# Minibinder edits against an anti-sigma factor antagonist

The target is an anti-sigma factor antagonist from Actinomycetes.

Target sequence: MAHKISNSDFVSDSAELAGGTLTIATVSHGSIVALTVWGSIDLLTVPQLTEAVDEAVAGRPEGLIIDLTYTDFLSSVGMAALVNAHDAVLPSGGRFGVVAEGSSTARPIKLVGLDQTISLYATIEDALQALTEELAPATRRASA

Starting binder sequence: SPTLEEKVMEKVLEPIRVLMGRVDGSKDLPKFKPENIDLDEKTGEATFEDKNGKKWRWSFKYSVDEKTGDVKIISGKLELL

Co-folded model of the target and the binder:
Amino acid sequence: MAHKISNSDFVSDSAELAGGTLTIATVSHGSIVALTVWGSIDLLTVPQLTEAVDEAVAGRPEGLIIDLTYTDFLSSVGMAALVNAHDAVLPSGGRFGVVAEGSSTARPIKLVGLDQTISLYATIEDALQALTEELAPATRRASA
Amino acid sequence: SPTLEEKVMEKVLEPIRVLMGRVDGSKDLPKFKPENIDLDEKTGEATFEDKNGKKWRWSFKYSVDEKTGDVKIISGKLELL
Repeated sequence: MAHKISNSDFVSDSAELAGGTLTIATVSHGSIVALTVWGSIDLLTVPQLTEAVDEAVAGRPEGLIIDLTYTDFLSSVGMAALVNAHDAVLPSGGRFGVVAEGSSTARPIKLVGLDQTISLYATIEDALQALTEELAPATRRASA
Repeated sequence: SPTLEEKVMEKVLEPIRVLMGRVDGSKDLPKFKPENIDLDEKTGEATFEDKNGKKWRWSFKYSVDEKTGDVKIISGKLELL
């Protein structure tokens, strides 16, 4: 008892814990991995996103997309997680993109200028097309 | 009242509706049943065909609220077979 805190014990502080969890769906489009996120990305939930990103990057994808189309809220810690995902994929030669539109996700990203570093797309289709073109043999084979 | 399996099935459809709607429209959901639902690990699978005859596997984790019995899909992976 003294060394364990059950979820039922912790829920007595419901206001801080009412953020819930994310739903994260992973889809591979060839060598491009897309993560679609439902819910609010905040201090309580961002570890779930980080875990999904770490798992995707472990597979050494040629592209990673984080799709925020169904994300209700993106906090500053959530934006930091996007930067970390970008930095995790780029050194291995992978490409990175974020799908976001609207006031809860795209606007915060643009306000802090993160869209100058991270490619931002209006739709998943646009992101997939762009990353697929960047990975085309002529572009990728320049070093062969 | 619905079984745990039926509750899981209902919740598993929401992400699939979104993902498949991007491919060819979302007018009809694929028909499938979750399989290999593990009550201890809280995992499961579902396989189905899309409109083009391609087969997919959805592998997922879920949670159950101890007080309400409500199910939520925490994560899932959609793979072309």

All structures and outcomes here are computed, with each effect judged at a predicted interface rather than measured.

## V18L and K72M

The first candidate, carrying binder edits V18L and K72M, ranks far lower than the parent sequence. In the parent, V18 in the first helix rests against target W38 and Y70, while K72 in the fourth strand hydrogen-bonds to target T21. Methionine cannot make lysine's side-chain bonds, but no reliable complex emerges to show which edit matters.

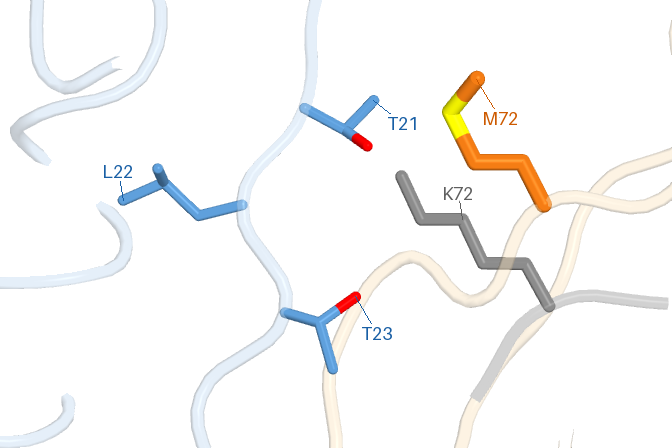
K72M beside target T21, L22 and T23, with the old side chain gray, the new one orange and target residues blue. The close-ups each come from a single predicted structure, whose polar contacts are dashed; the description keeps to bonds found in a majority of the models.

## S75L and L78Y

Together, S75L and L78Y are predicted to diminish binding sharply. Binder S75 only grazes target I24, whereas L78 pairs its backbone with target T26 and lays its side chain on V27. Tyrosine may be too bulky there, though the candidate's placement is too uncertain to tell.

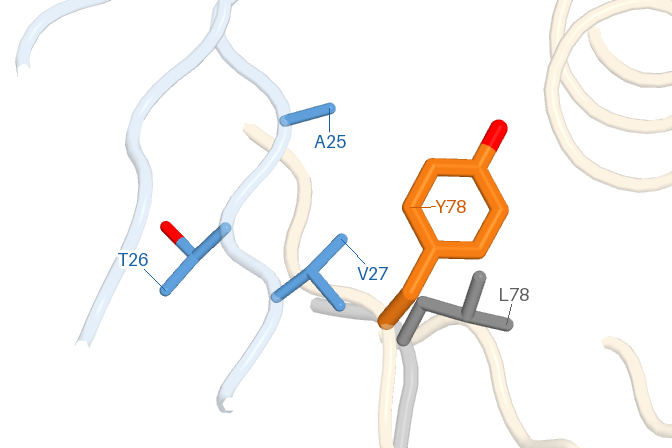
L78Y laid onto the parent's pose, near target A25, T26 and V27.

## G76Q and L78Q

With G76Q and L78Q, the candidate scores far below the parent sequence. Binder G76 hydrogen-bonds through its backbone to target I24 and T26, joining the two proteins strand to strand. Glutamine could crowd that junction at 76 or weaken nonpolar packing at 78, but neither idea can be checked without a trustworthy pose.

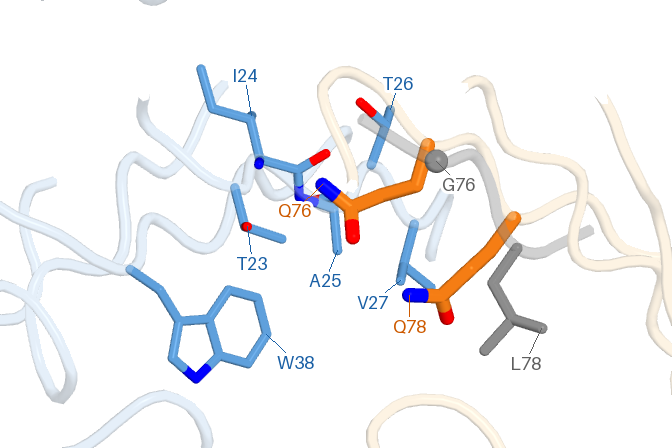
G76Q and L78Q laid onto the parent's pose, with target T23 through V27 and W38.

## K77Y and L78Y

The pair K77Y and L78Y is predicted to be strongly deleterious. Binder K77 lies against target T26, next to L78's contact with V27. Adjacent aromatic rings add considerable bulk to this end of the strand, and the model cannot place the binder with confidence.

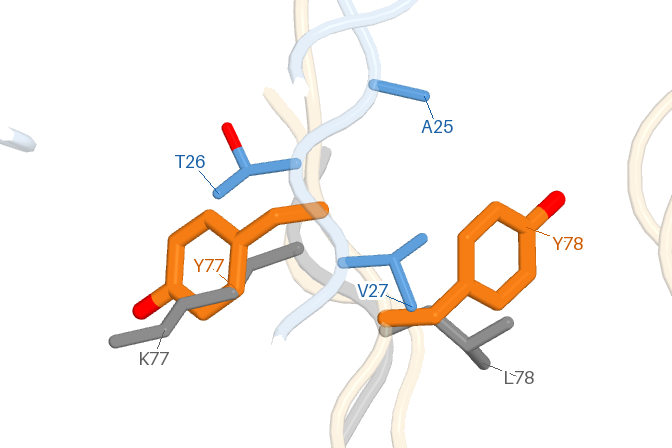
K77Y and L78Y superimposed on the parent's pose, by target A25, T26 and V27.

## P15E and L78Y

Combining P15E with L78Y also ranks far lower, with no dependable pose. Binder P15, in the first helix, sits against target W38, and glutamate replaces its compact nonpolar ring with a flexible, charged chain. L78Y is a recurring suspect, although it is never tested alone.

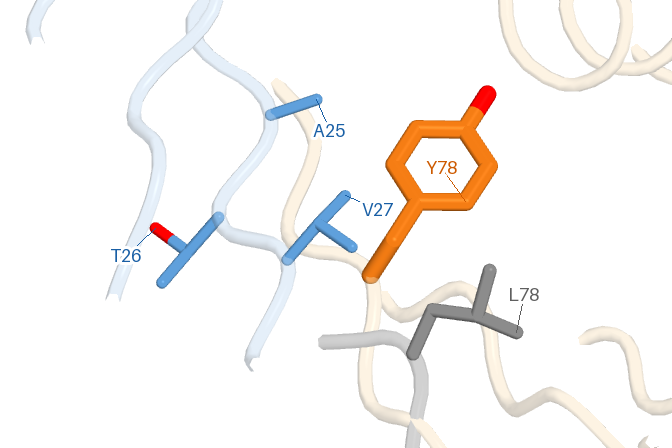
L78Y near target A25, T26 and V27.

## I73L and L78V

The I73L and L78V candidate scores far below the parent sequence. Binder I73 meets target T23 through both packing and a backbone hydrogen bond. Both edits preserve hydrophobic character, yet the docking becomes uncertain, suggesting that side-chain shape matters at one or both sites.

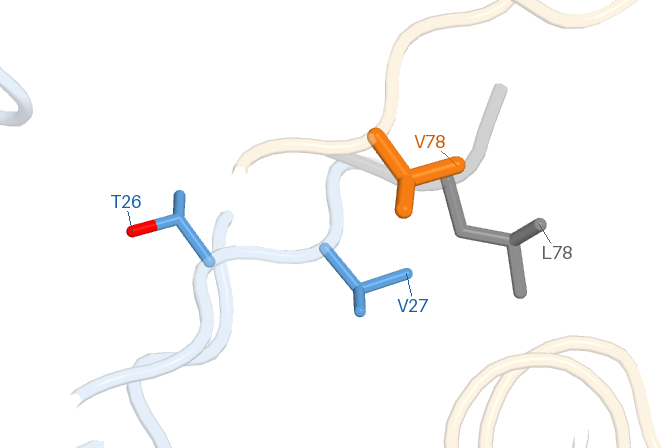
L78V beside target T26 and V27.

## L19I and K77L

L19I with K77L is predicted to diminish binding greatly. Binder L19, in the first helix, covers target A25 and V27; isoleucine keeps V27 but trades A25 for T36 and W38. L77 still touches target T26. The binder shifts, and its R22 loses a hydrogen bond to target T36, so the altered helix position may contribute to the drop.

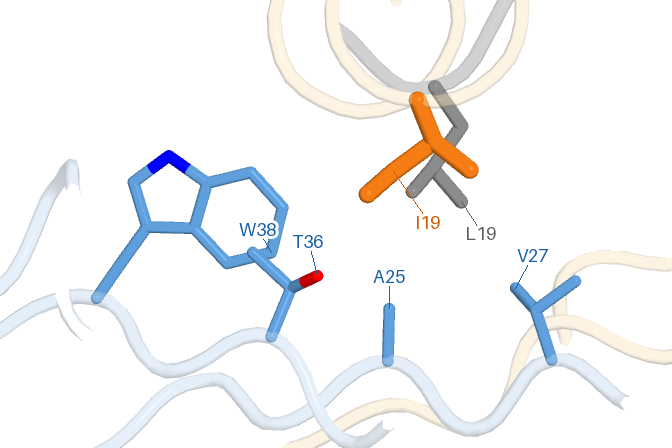
L19I among target A25, V27, T36 and W38.

## I73L and L78F

Pairing I73L with L78F ranks far lower and yields no credible complex. Phenylalanine lacks tyrosine's hydroxyl but still puts a large ring where leucine meets target V27. Because I73L also alters the residue facing target T23, the ring cannot take sole blame.

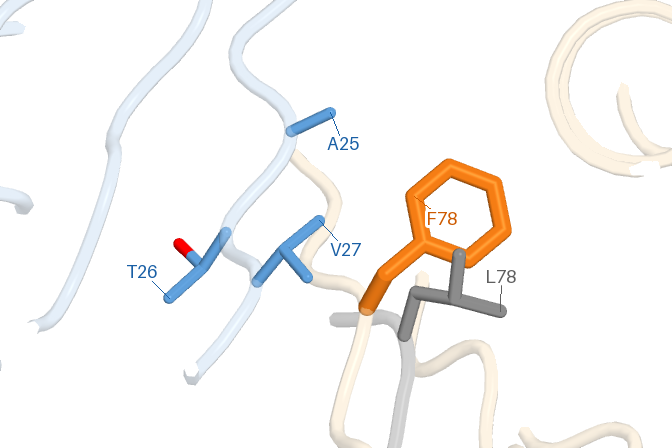
L78F laid onto the parent's pose, near target A25, T26 and V27.

## L19A and G76S

The edits L19A and G76S are predicted to be highly deleterious. Alanine removes most of the side chain covering target A25 and V27, while serine adds a polar group where the strands pair. Either could unsettle the interface, and the binder's position is left unresolved.

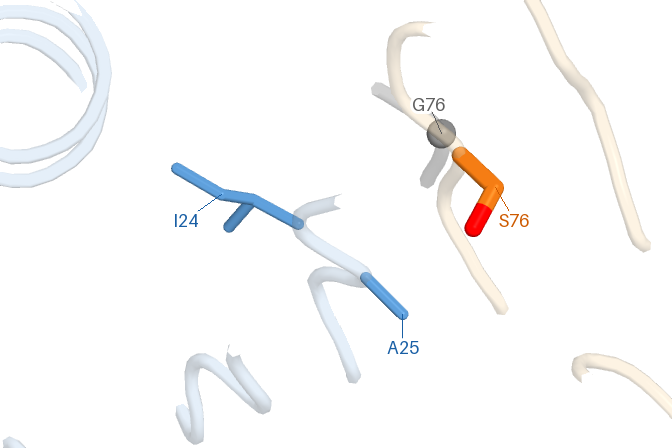
G76S next to target I24 and A25.

## V18Y and K77D

A candidate with V18Y and K77D scores far below the parent sequence, again without a reliable pose. Tyrosine enlarges the residue facing target W38 and Y70. Aspartate reverses the charge beside target T26 and generally suits strands poorly, which may contribute.

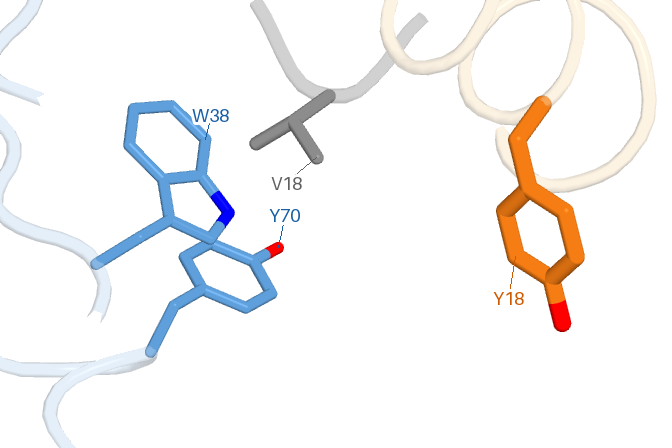
V18Y superimposed on the parent's pose, beside target W38 and Y70.

## P15T and L78H

P15T plus L78H ranks far lower. Both edits add polarity to nonpolar contacts, with target W38 and V27 respectively. That could weaken packing, but the predicted arrangement is too doubtful to confirm it.

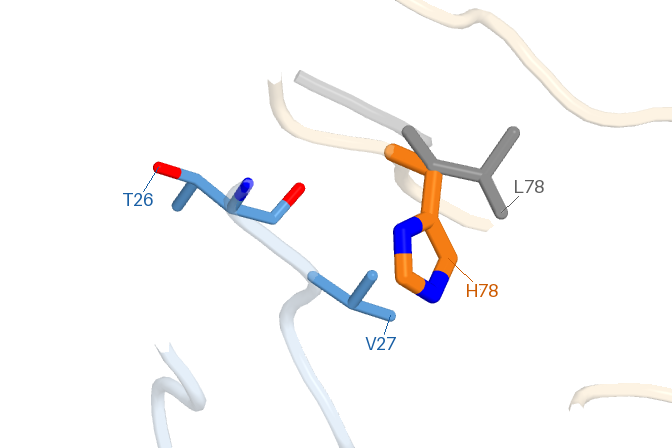
L78H near target T26 and V27.

## V18Y and I73V

V18Y with I73V is predicted to be about neutral, and the parent sequence stays. Despite a shift in pose, binder Y18 keeps the contacts with target W38 and Y70, and V73 retains both packing and the backbone bond to target T23. Tyrosine can therefore fit at 18, which points toward K77D, or its combination with V18Y, in the earlier loss.

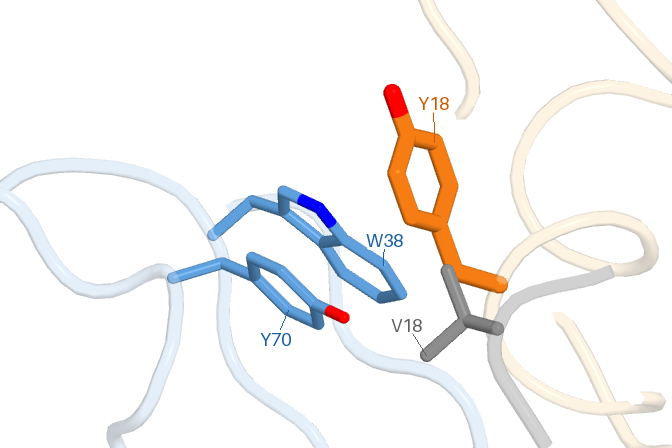
V18Y against target W38 and Y70.

## L19A and G76A

With L19A and G76A, the candidate scores below the parent sequence. The pose moves, and binder A19 loses target A25 and only brushes V27, a plausible cause of the decline. A76 preserves the backbone bonds to target I24 and T26 and adds contact with A25. The milder loss than with L19A and G76S suggests that position 76 tolerates alanine better than serine.

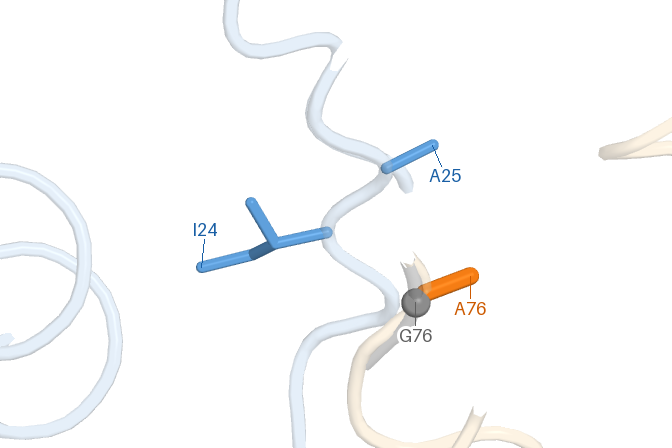
G76A beside target I24 and A25.

## R22Q and K72Q

R22Q and K72Q together are predicted to boost binding greatly, and this candidate becomes the parent sequence. Binder R22, in the first helix, forms a salt bridge with target D67, hydrogen-bonds to T36 and rests on I124. Glutamine gives up the salt bridge, keeps the other contacts and adds a hydrogen bond to target H29. Its shorter, neutral side chain may fit this site better.

Binder Q72 only skims target T21, L22 and T23 in this model, without lysine's hydrogen bonds. The pose also shifts, bringing binder E14 against target W38. The contacts make R22Q the likelier contributor, but neither edit is isolated.

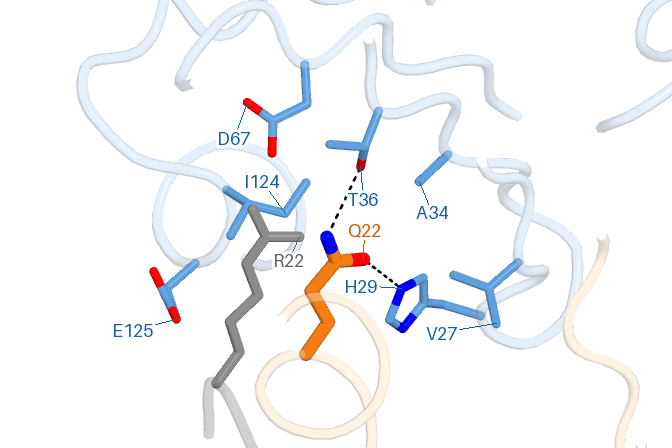
R22Q among target V27, H29, A34, T36, D67, I124 and E125.

## F32L and S75K

Adding F32L and S75K ranks higher than the new parent sequence, and both edits carry forward. Binder position 32 lies in a loop and has no consistent target contact before or after. At 75, lysine replaces serine's glancing contact with target I24 with a salt bridge to E55, on a target helix. As the pose adjusts, binder K77 settles back against target T26. The charge pair is a plausible source of the gain, though F32L could act through the binder's fold.

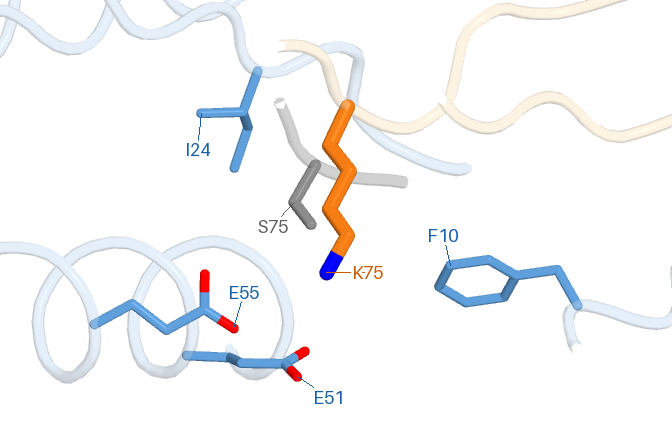
S75K with target F10, I24, E51 and E55.

## Q22E and K75Q

The candidate with Q22E and K75Q scores far below the parent sequence and is not kept. Binder E22 still touches target I124, but loses the hydrogen bonds to H29 and T36 and brings a negative charge close to D67. Q75 gives up the salt bridge to target E55 and just reaches I24. The pose shifts, and binder E14 loses its packing and hydrogen bond with target W38. Repulsion and lost polar contacts probably both contribute.

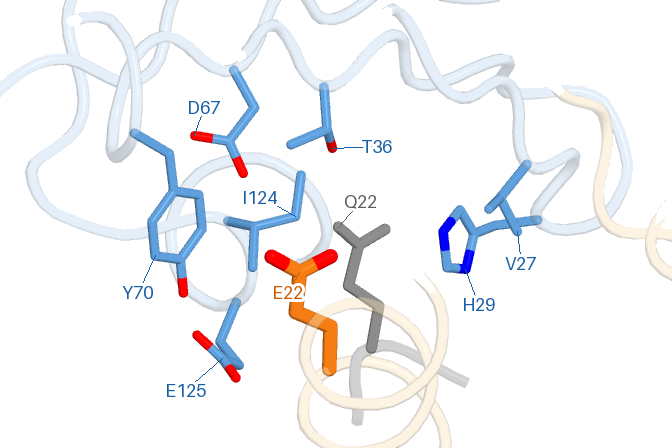
Q22E among target V27, H29, T36, D67, Y70, I124 and E125.

## The resulting design

The best design overall carries R22Q, F32L, K72Q and S75K. It ranks far higher than the start and has a confidently predicted interface.

Final binder sequence: SPTLEEKVMEKVLEPIRVLMGQVDGSKDLPKLKPENIDLDEKTGEATFEDKNGKKWRWSFKYSVDEKTGDVQIIKGKLELL

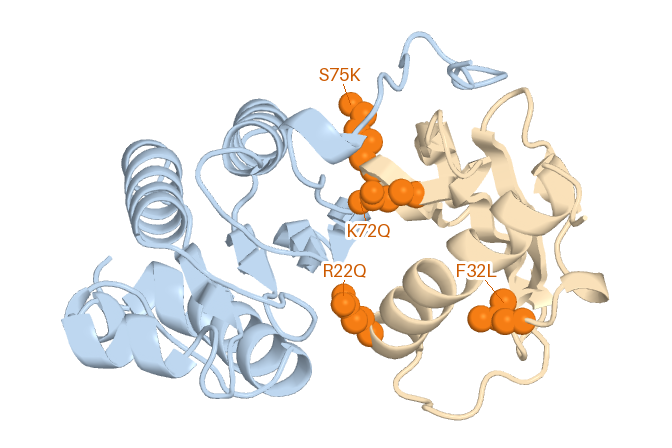
The whole final complex, with the target pale blue, the binder pale orange and side chains that differ from the start as orange spheres.

## What this target wants from a binder

The predictions favor a binder strand paired with target T23 through T26, using the backbones of binder I73, I74, G76 and L78. Position 76 appears best kept small, preferably glycine. Position 73 accommodates the beta-branched isoleucine or valine, while both candidates with leucine fall far behind. Leucine is the safest choice at 78, against target V27: every replacement accompanies a large drop, though always alongside another edit. The same caution applies to replacing K77.

Beside that strand, the models favor nonpolar packing from the binder's first helix. P15 and V18 cover target W38, with V18 also reaching Y70 and tyrosine a tolerated alternative when paired with I73V. L19 covers target A25 and V27, and candidates that shorten or reshape it rank lower. Binder W58 adds packing on target A25, and binder V23 on V27 and H29.

Among polar contacts, the predictions favor neutral glutamine at 22, bonding to target H29 and T36, and positive lysine at 75, facing target E55. In the final model, binder E14 hydrogen-bonds to target W38 and binder Q72 to target T21, although the latter contact varies between models. A negative charge near target D67 appears best avoided. Binder E66 also remains close to the like-charged target D13, a possible repulsion that no candidate tests.